# Mutating a minibinder against a DinB-like protein

The target was the DinB-like domain-containing protein from Bacteria division TA06.

Target sequence: MDPDQVTEKLIDSVRRFLDLVRSLDPHTYRRRVTGQWSTHEITAHLTGWNRLMIEACETIRKGMLPGYFGEIATNMAQVNARLVEEYAGLSQNELCQRTEATLDELLRYASRLPAGDLTRDFGVRVRNEVVVTLLGSLDVLAQDYDHHREQILKMLEHSA

Starting minibinder: MSEEELVEELYEAVLEEAENEEERKLLEENREYVYRVLKKNVREAKSIMILYILFAMAPELMKHVLKKVRKYLRSGGGISVDEEEE

The predicted pose of the binder on its target:
Amino acid sequence: MDPDQVTEKLIDSVRRFLDLVRSLDPHTYRRRVTGQWSTHEITAHLTGWNRLMIEACETIRKGMLPGYFGEIATNMAQVNARLVEEYAGLSQNELCQRTEATLDELLRYASRLPAGDLTRDFGVRVRNEVVVTLLGSLDVLAQDYDHHREQILKMLEHSA
Amino acid sequence: MSEEELVEELYEAVLEEAENEEERKLLEENREYVYRVLKKNVREAKSIMILYILFAMAPELMKHVLKKVRKYLRSGGGISVDEEEE
């Protein structure tokens, strides 16, 4: 997996996601998509992950597992709630701008890393001795944007 | 992958992490209750990011599930997943 390919994938995934979100009228934007979440909560969740990803990458570079990994195993609803609540007061447009700003911060952070750090094995292991890398973490984030975009599209198809 | 398939895979991941025969037996003998706990987790995850982390942290999840199973057994099986302390 090429670092430039993953970075481009993340940028493209976020762009496609925000293009969709910006296209929604206010009523559709607040319609339920998954569980109790509307597009607003989904976008807040993803914006929160843009911010958490910087901290996660720094923790991994120290050879440590991010603390929220364990919290998700025992109290995932609380992690999700904190991410959503942080941005709950923003408008649709303000939140989309925040998503872009936090992505820019993440990309700037990644661009300043030593060239090999995105793929380097810092010694962080999870189940089955799987290595947690910075690049792999960015790739999962891109997948999460794509997944949530598809959830919104499915809601639109069933609501038409 | 269907919700049912995810729950089955998560159950197998949890079972694999049992540290001894007593733990493995508790998980197997209470499979229906364990499935209910894991199904709630899968439904609440809501994202690929969270699901990925949940599978990655199967060792910690196994310990959490065992705690719930032991509490369930002390109650005589009368505690629902929704009514339990986290």

Every structure here, and every gain, loss or tie in binding, was a computational estimate rather than a measurement.

## Methionine 49 to asparagine

Let's talk about changing the binder's methionine 49 to asparagine, which was predicted to help binding. Near the start of the binder's third helix, Met49 had packed against the target's Trp49, Val140, Leu141 and Asp144. The smaller, polar asparagine kept only the Val140 packing and a backbone hydrogen bond to Asp144.

Elsewhere, the binder's Glu17 gained a salt bridge to the target's Arg127, and binder loop residues Ala45 and Lys46 met the target's Met76 and Asn80, while binder residues Asn41 and Tyr52 lost their packing. The benefit may have come from this resettling. With Asn49 carried forward, the mutant became the best design so far.

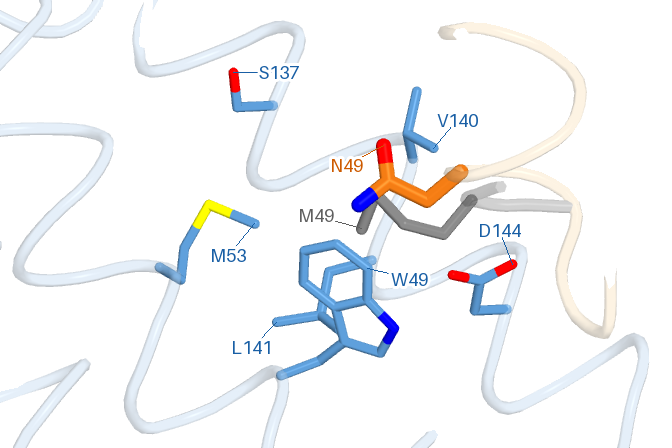
Methionine 49 to asparagine near the target's Trp49, Val140, Leu141 and Asp144, with the old side chain gray, the new one orange and target residues blue. The close-ups each come from a single predicted structure, whose polar contacts are dashed; the text follows the consensus of the predictions, so the two can differ.

## Alanine 58 to aspartate

Set against the best design so far, the alanine 58 to aspartate mutant fell far short in predicted binding. Ala58, in the binder's third helix, had only grazed the target's Arg127. An acid near an arginine might look attractive, but the mutant could not be placed on the target with confidence, leaving no contacts to interpret. Alanine's small size and taste for helices may have mattered more than a potential charge pair.

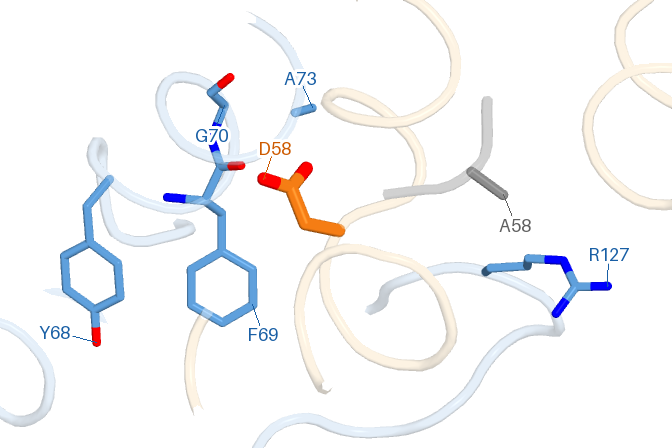
Alanine 58 to aspartate, laid onto the earlier design's pose, with the target's Tyr68, Phe69 and Arg127.

## Phenylalanine 55 to tyrosine

Computationally, the binder carrying phenylalanine 55 to tyrosine bound less well than the best design so far. Both residues, at this third-helix position, made only glancing contact with the target's Arg127, so the added hydroxyl found no partner on the target. Packing against the target's Met76 shifted from the binder's Ala45 to its Asn41. These small changes did not clearly explain the loss.

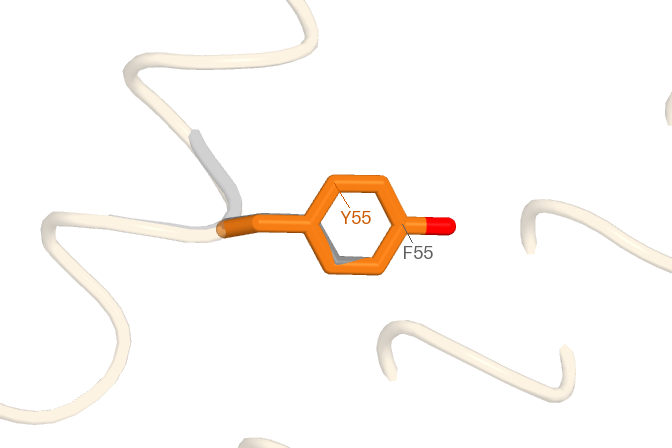
Phenylalanine 55 to tyrosine, with no target residue close enough to be drawn.

## Serine 47 to isoleucine

When the serine 47 to isoleucine mutant was assessed, its predicted binding was far weaker than that of the best design so far. Ser47, in the loop just before the binder's third helix, had hydrogen-bonded to the target's Asp144. Isoleucine is bulkier and has no hydroxyl to offer a carboxylate, and no reliable binding arrangement emerged for the mutant. This spot probably needed a small, polar side chain.

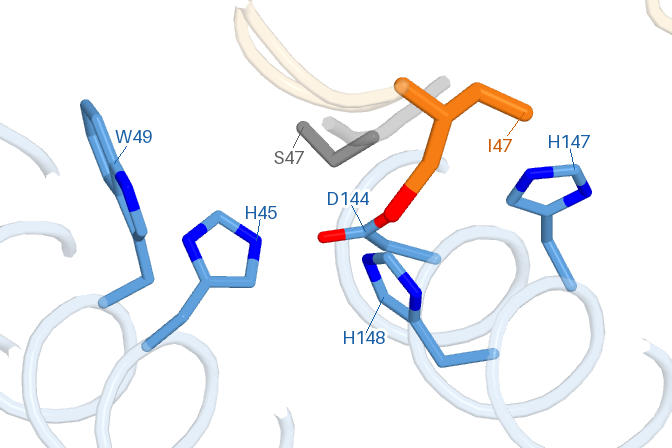
Serine 47 to isoleucine beside the target's His45, Asp144, His147 and His148.

## Alanine 56 to asparagine

With alanine 56 changed to asparagine, the binder was expected to bind worse. In the binder's third helix, Ala56 had packed on the target's Val126 and formed a backbone-to-backbone hydrogen bond with Arg127, both in a strand. Asparagine kept these, but the binder's Asn49 lost its backbone hydrogen bond to the target's Asp144. The larger, polar side chain may have suited the valine poorly and nudged the helix out of place.

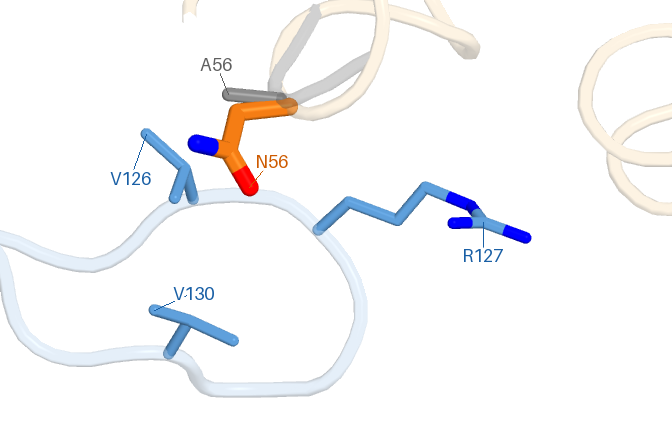
Alanine 56 to asparagine with the target's Val126, Arg127 and Val130.

## Isoleucine 50 to serine

If isoleucine 50 was changed to serine, predicted binding stayed about the same. Ile50, early in the binder's third helix, had packed against the target's Trp49, Ile72 and Met76. Serine reached only Met76, and the binder's Lys46 slipped away from the target's Asn80. Shedding that much packing at no clear cost suggested that hydrophobic bulk was not essential here. The mutation was not kept.

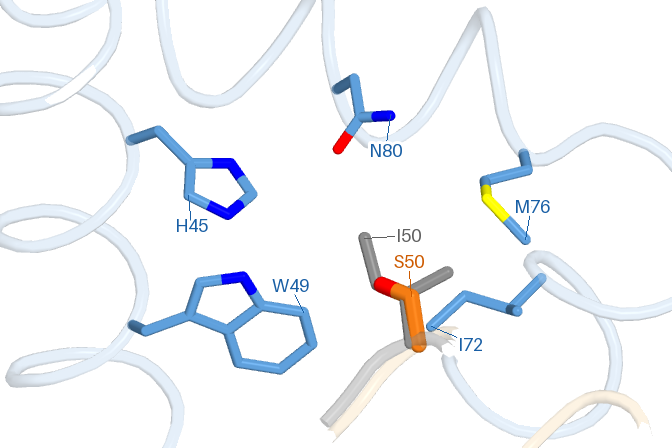
Isoleucine 50 to serine among the target's His45, Trp49, Ile72, Met76 and Asn80.

## Glutamate 16 to lysine

Next came glutamate 16 to lysine, which was predicted to hurt binding. From the binder's first helix, Glu16 had formed a salt bridge with the target's Arg127. Lysine made no lasting contact with the target, and the neighboring Glu17 lost its own bridge to Arg127 as well. Putting a positive charge opposite the arginine probably undid the attraction that held this patch together.

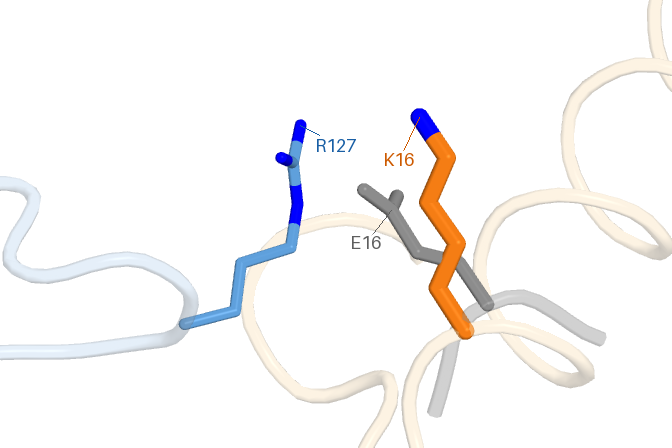
Glutamate 16 to lysine and the target's Arg127.

## Alanine 58 to glycine

In predicted binding, the alanine 58 to glycine mutant stood far below the best design so far. Like alanine, glycine hardly met the target's Arg127. However, the binder's Ala45, Lys46 and Pro59 lost their packing on the target's Met76, Asn80 and Arg127, respectively, while its Asn41 picked up Met76. Glycine makes helices more flexible, so, as with aspartate, the damage may have involved the binder's own shape.

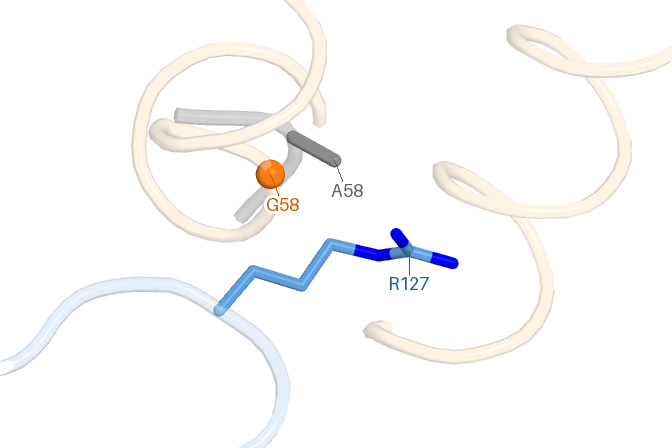
Alanine 58 to glycine near the target's Arg127.

## Isoleucine 50 to glutamate

In the calculations, the binder carrying isoleucine 50 to glutamate bound more favorably than the best design so far. Glutamate gave up isoleucine's packing on the target's Trp49 and Ile72, kept Met76, and formed hydrogen bonds to His45 and Asn80. The binder's Ser47 and Tyr52 also gained packing on the target's Asp144 and Phe69, respectively.

Serine had been polar too, but made neither hydrogen bond. Glutamate probably had both the reach and the acceptor oxygens to engage the polar groups beside this hydrophobic patch. The mutant, carrying Asn49 and Glu50, became the best design so far.

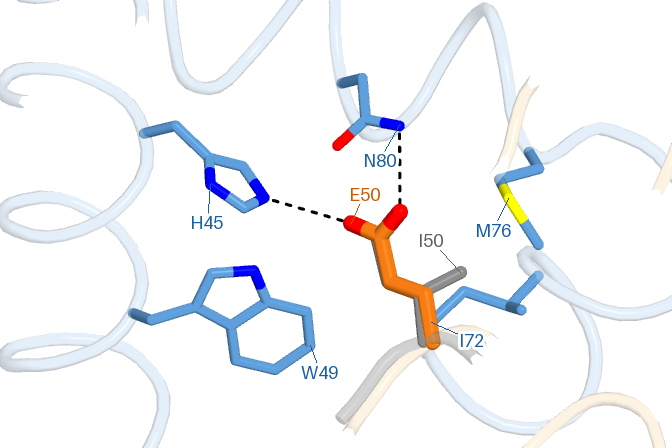
Isoleucine 50 to glutamate with the target's His45, Trp49, Ile72, Met76 and Asn80.

## Glutamate 44 to phenylalanine

On assessment, the glutamate 44 to phenylalanine mutant was predicted to bind less strongly than the best design so far. At the end of the binder's second helix, Glu44 had packed on the target's Ala77 and made a backbone hydrogen bond to Asn80. Phenylalanine kept both and added Met76. But the binder's Ser47 lost its hydrogen bond to the target's Asp144, and its Tyr52 left the target's Phe69. Accommodating the ring may have disturbed more valuable contacts.

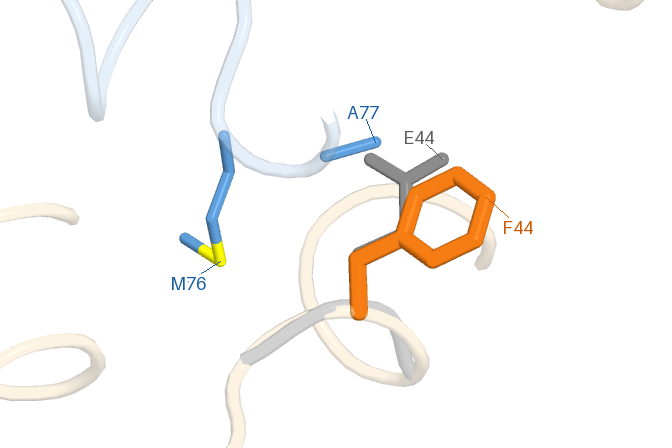
Glutamate 44 to phenylalanine beside the target's Met76 and Ala77.

## Methionine 57 to asparagine

With methionine 57 changed to asparagine, modelled binding was worse. Met57, in the binder's third helix, had rested on the target's Leu65 and Phe69. Asparagine still touched Phe69 and hydrogen-bonded to its backbone, but lost Leu65. The binder's Leu54 and Leu61 gained packing on the target's Ile72 and Ala73, while its Ser47 lost the hydrogen bond to the target's Asp144. A flexible, nonpolar chain seemed the better match for this hydrophobic surface.

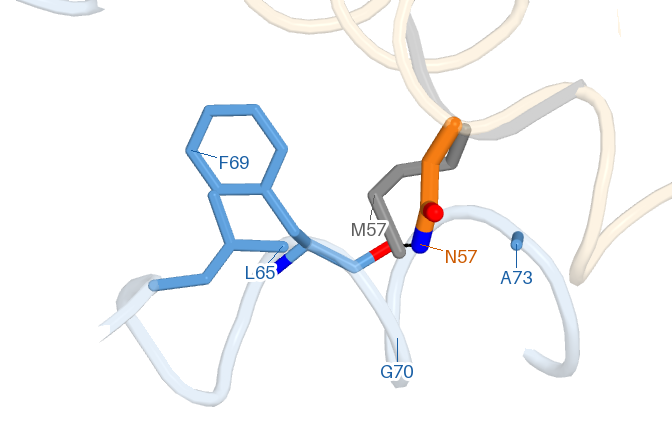
Methionine 57 to asparagine with the target's Leu65, Phe69, Gly70 and Ala73.

## Alanine 58 to leucine

When alanine 58 to leucine was introduced, predicted binding weakened sharply. Leucine packed on the target's Arg127, which alanine had only brushed, but the binder's Ser47 lost its hydrogen bond to the target's Asp144. Leucine is comfortable in helices, so helix preference alone could not explain why it fared as badly as aspartate and glycine. The position may have needed something of just alanine's size, though the contacts did not establish why.

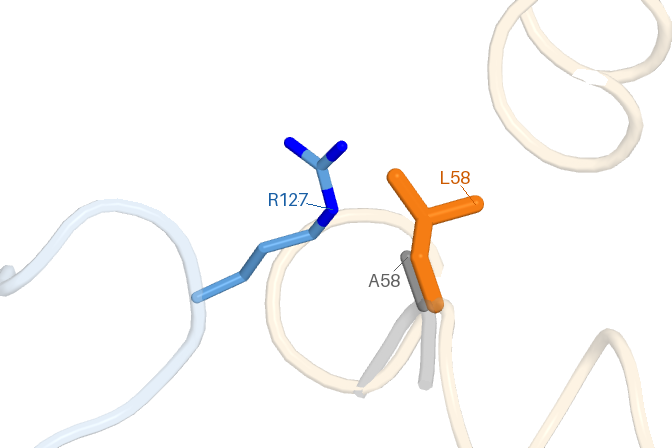
Alanine 58 to leucine next to the target's Arg127.

## Glutamate 86 to leucine

Now for glutamate 86 to leucine, which left predicted binding essentially unchanged. This was the last residue of the binder's tail, and neither side chain held a contact with the target. Trading a charge for a hydrophobic group probably mattered little without a partner. The mutation was not kept.

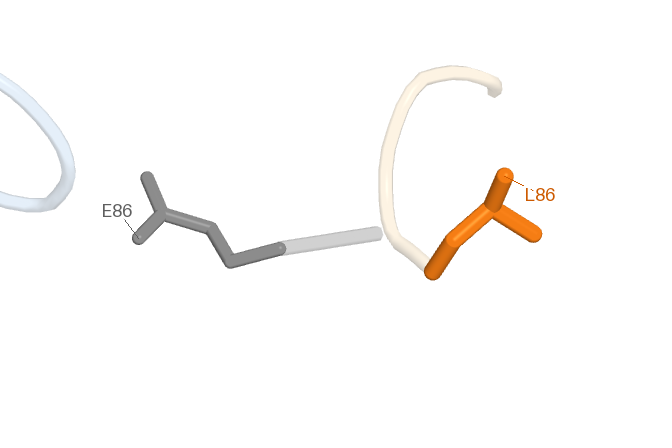
Glutamate 86 to leucine, with the old binder laid onto the new pose and no target residue near enough to draw.

## Glutamate 86 to histidine

The glutamate 86 to histidine mutant roughly matched the best design so far in predicted binding. Histidine also found no stable partner on the target. The binder's Glu44 gained packing on the target's Met76, without evident benefit. The tail's tip again seemed indifferent to chemistry, and Glu86 stayed.

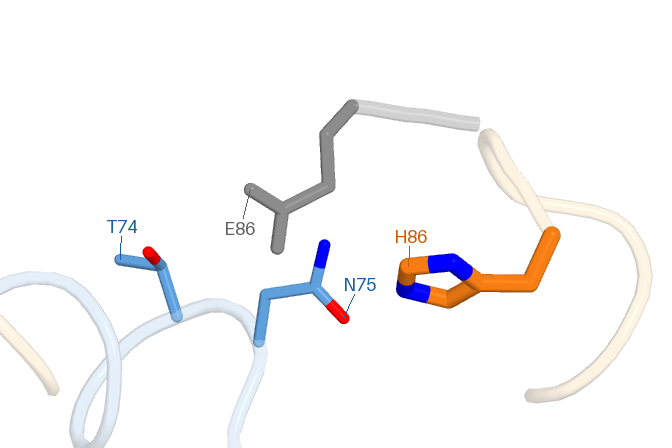
Glutamate 86 to histidine, with the old binder laid onto the new pose and the target's Thr74 and Asn75 drawn.

## Glutamate 50 to proline

Computationally, the binder carrying glutamate 50 to proline bound far less favorably than the best design so far. Proline packed on the target's Trp49 and Met76 but lost glutamate's hydrogen bonds to His45 and Asn80. The binder's Ser47 and Leu54 gained packing, while its Lys46 and Tyr52 lost some. Isoleucine and serine had lacked those hydrogen bonds too, so the size of the drop hinted at a further cost. Proline's rigid ring and missing backbone amide hydrogen may have distorted the start of the helix.

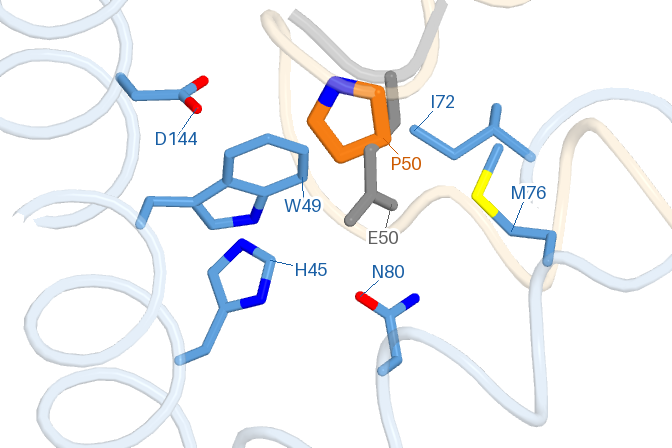
Glutamate 50 to proline among the target's His45, Trp49, Met76 and Asn80.

## Methionine 57 to tyrosine

Assessed against the target, the methionine 57 to tyrosine mutant was predicted to bind far more weakly than the best design so far. Tyrosine kept the packing on the target's Leu65 and Phe69, added Gly70, and hydrogen-bonded to the backbone of Pro66. The binder's Glu50 and Ile53 gained contacts too.

The binder's loop, however, suffered: Ala45, Lys46 and Ser47 lost their respective contacts with the target's Met76 and Asn80 and the hydrogen bond to Asp144. The rigid ring may have shifted the helix. As with asparagine, a new hydrogen bond did not make up for replacing methionine's adaptable shape.

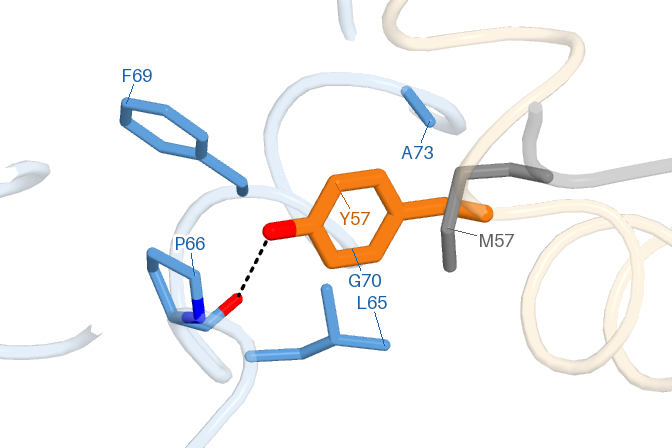
Methionine 57 to tyrosine with the target's Leu65, Pro66, Phe69 and Gly70.

## Lysine 46 to phenylalanine

With lysine 46 changed to phenylalanine, the binder was expected to bind worse. In the binder's loop, Lys46 had packed on the target's Trp37 and Asn80 and made a backbone hydrogen bond to His148. Phenylalanine kept Trp37 and His148 but lost Asn80. The binder's Ser47 also stopped packing on the target's Asp144, although its Glu44 gained the target's Met76. Lysine's long, flexible chain probably spanned this partly polar surface better than a ring could.

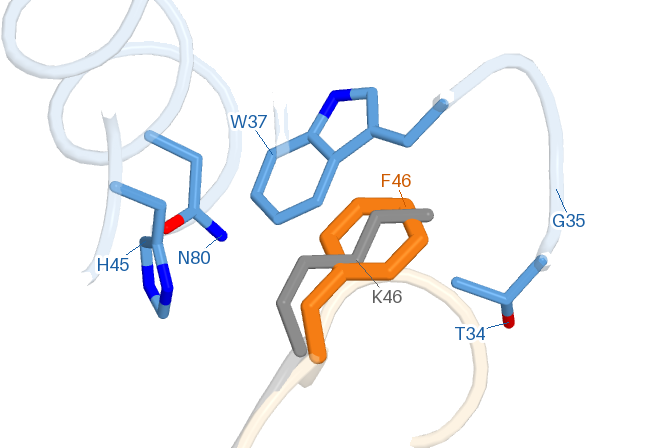
Lysine 46 to phenylalanine with the target's Trp37, His45 and Asn80.

## The final design

The best design overall carried two mutations, methionine 49 to asparagine and isoleucine 50 to glutamate. It was predicted to bind better than the starting design, with a confidently modelled interface.

Final sequence: MSEEELVEELYEAVLEEAENEEERKLLEENREYVYRVLKKNVREAKSINELYILFAMAPELMKHVLKKVRKYLRSGGGISVDEEEE

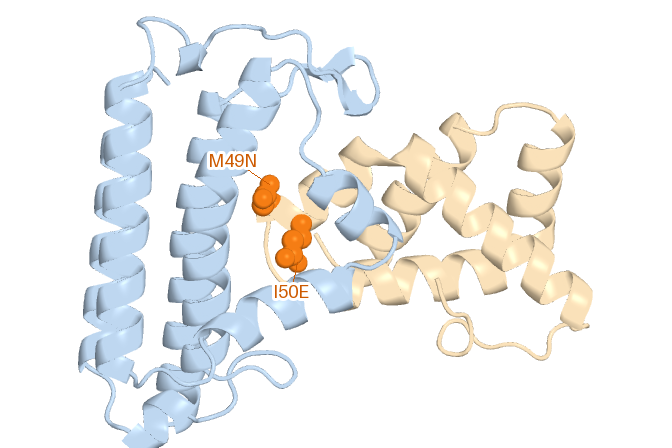
The final complex, with the target pale blue, the binder pale orange and the side chains that differ from the start shown as orange spheres.

## What this target wants from a binder

The predictions favored a polar anchor where the binder's loop entered its third helix. Ser47 supplied a small hydrogen-bonding side chain for the target's Asp144, which also bonded to the backbone at binder positions 48 and 49. Asparagine was preferred to methionine at 49, and glutamate at 50 reached the target's His45 and Asn80. Just upstream, the binder's flexible, charged Glu44 and Lys46 were preferred to phenylalanine.

Farther along the helix, the predictions favored nonpolar side chains of the right size: Met57 against the target's Leu65 and Phe69, Ala56 against its Val126, and the binder's original Phe55 and Ala58. The binder's Ile48, Tyr52, Ile53, Leu54 and His64 also packed on the target but were never mutated. An acid at binder position 16 suited the target's Arg127, while position 86 tolerated both replacements.

The largest predicted penalties came from isoleucine at binder position 47, proline at 50, tyrosine at 57 and every replacement tried at 58. Extra local contacts were a poor guide to predicted binding, since several mutants gained them while losing the hydrogen bond from the binder's Ser47 to the target's Asp144.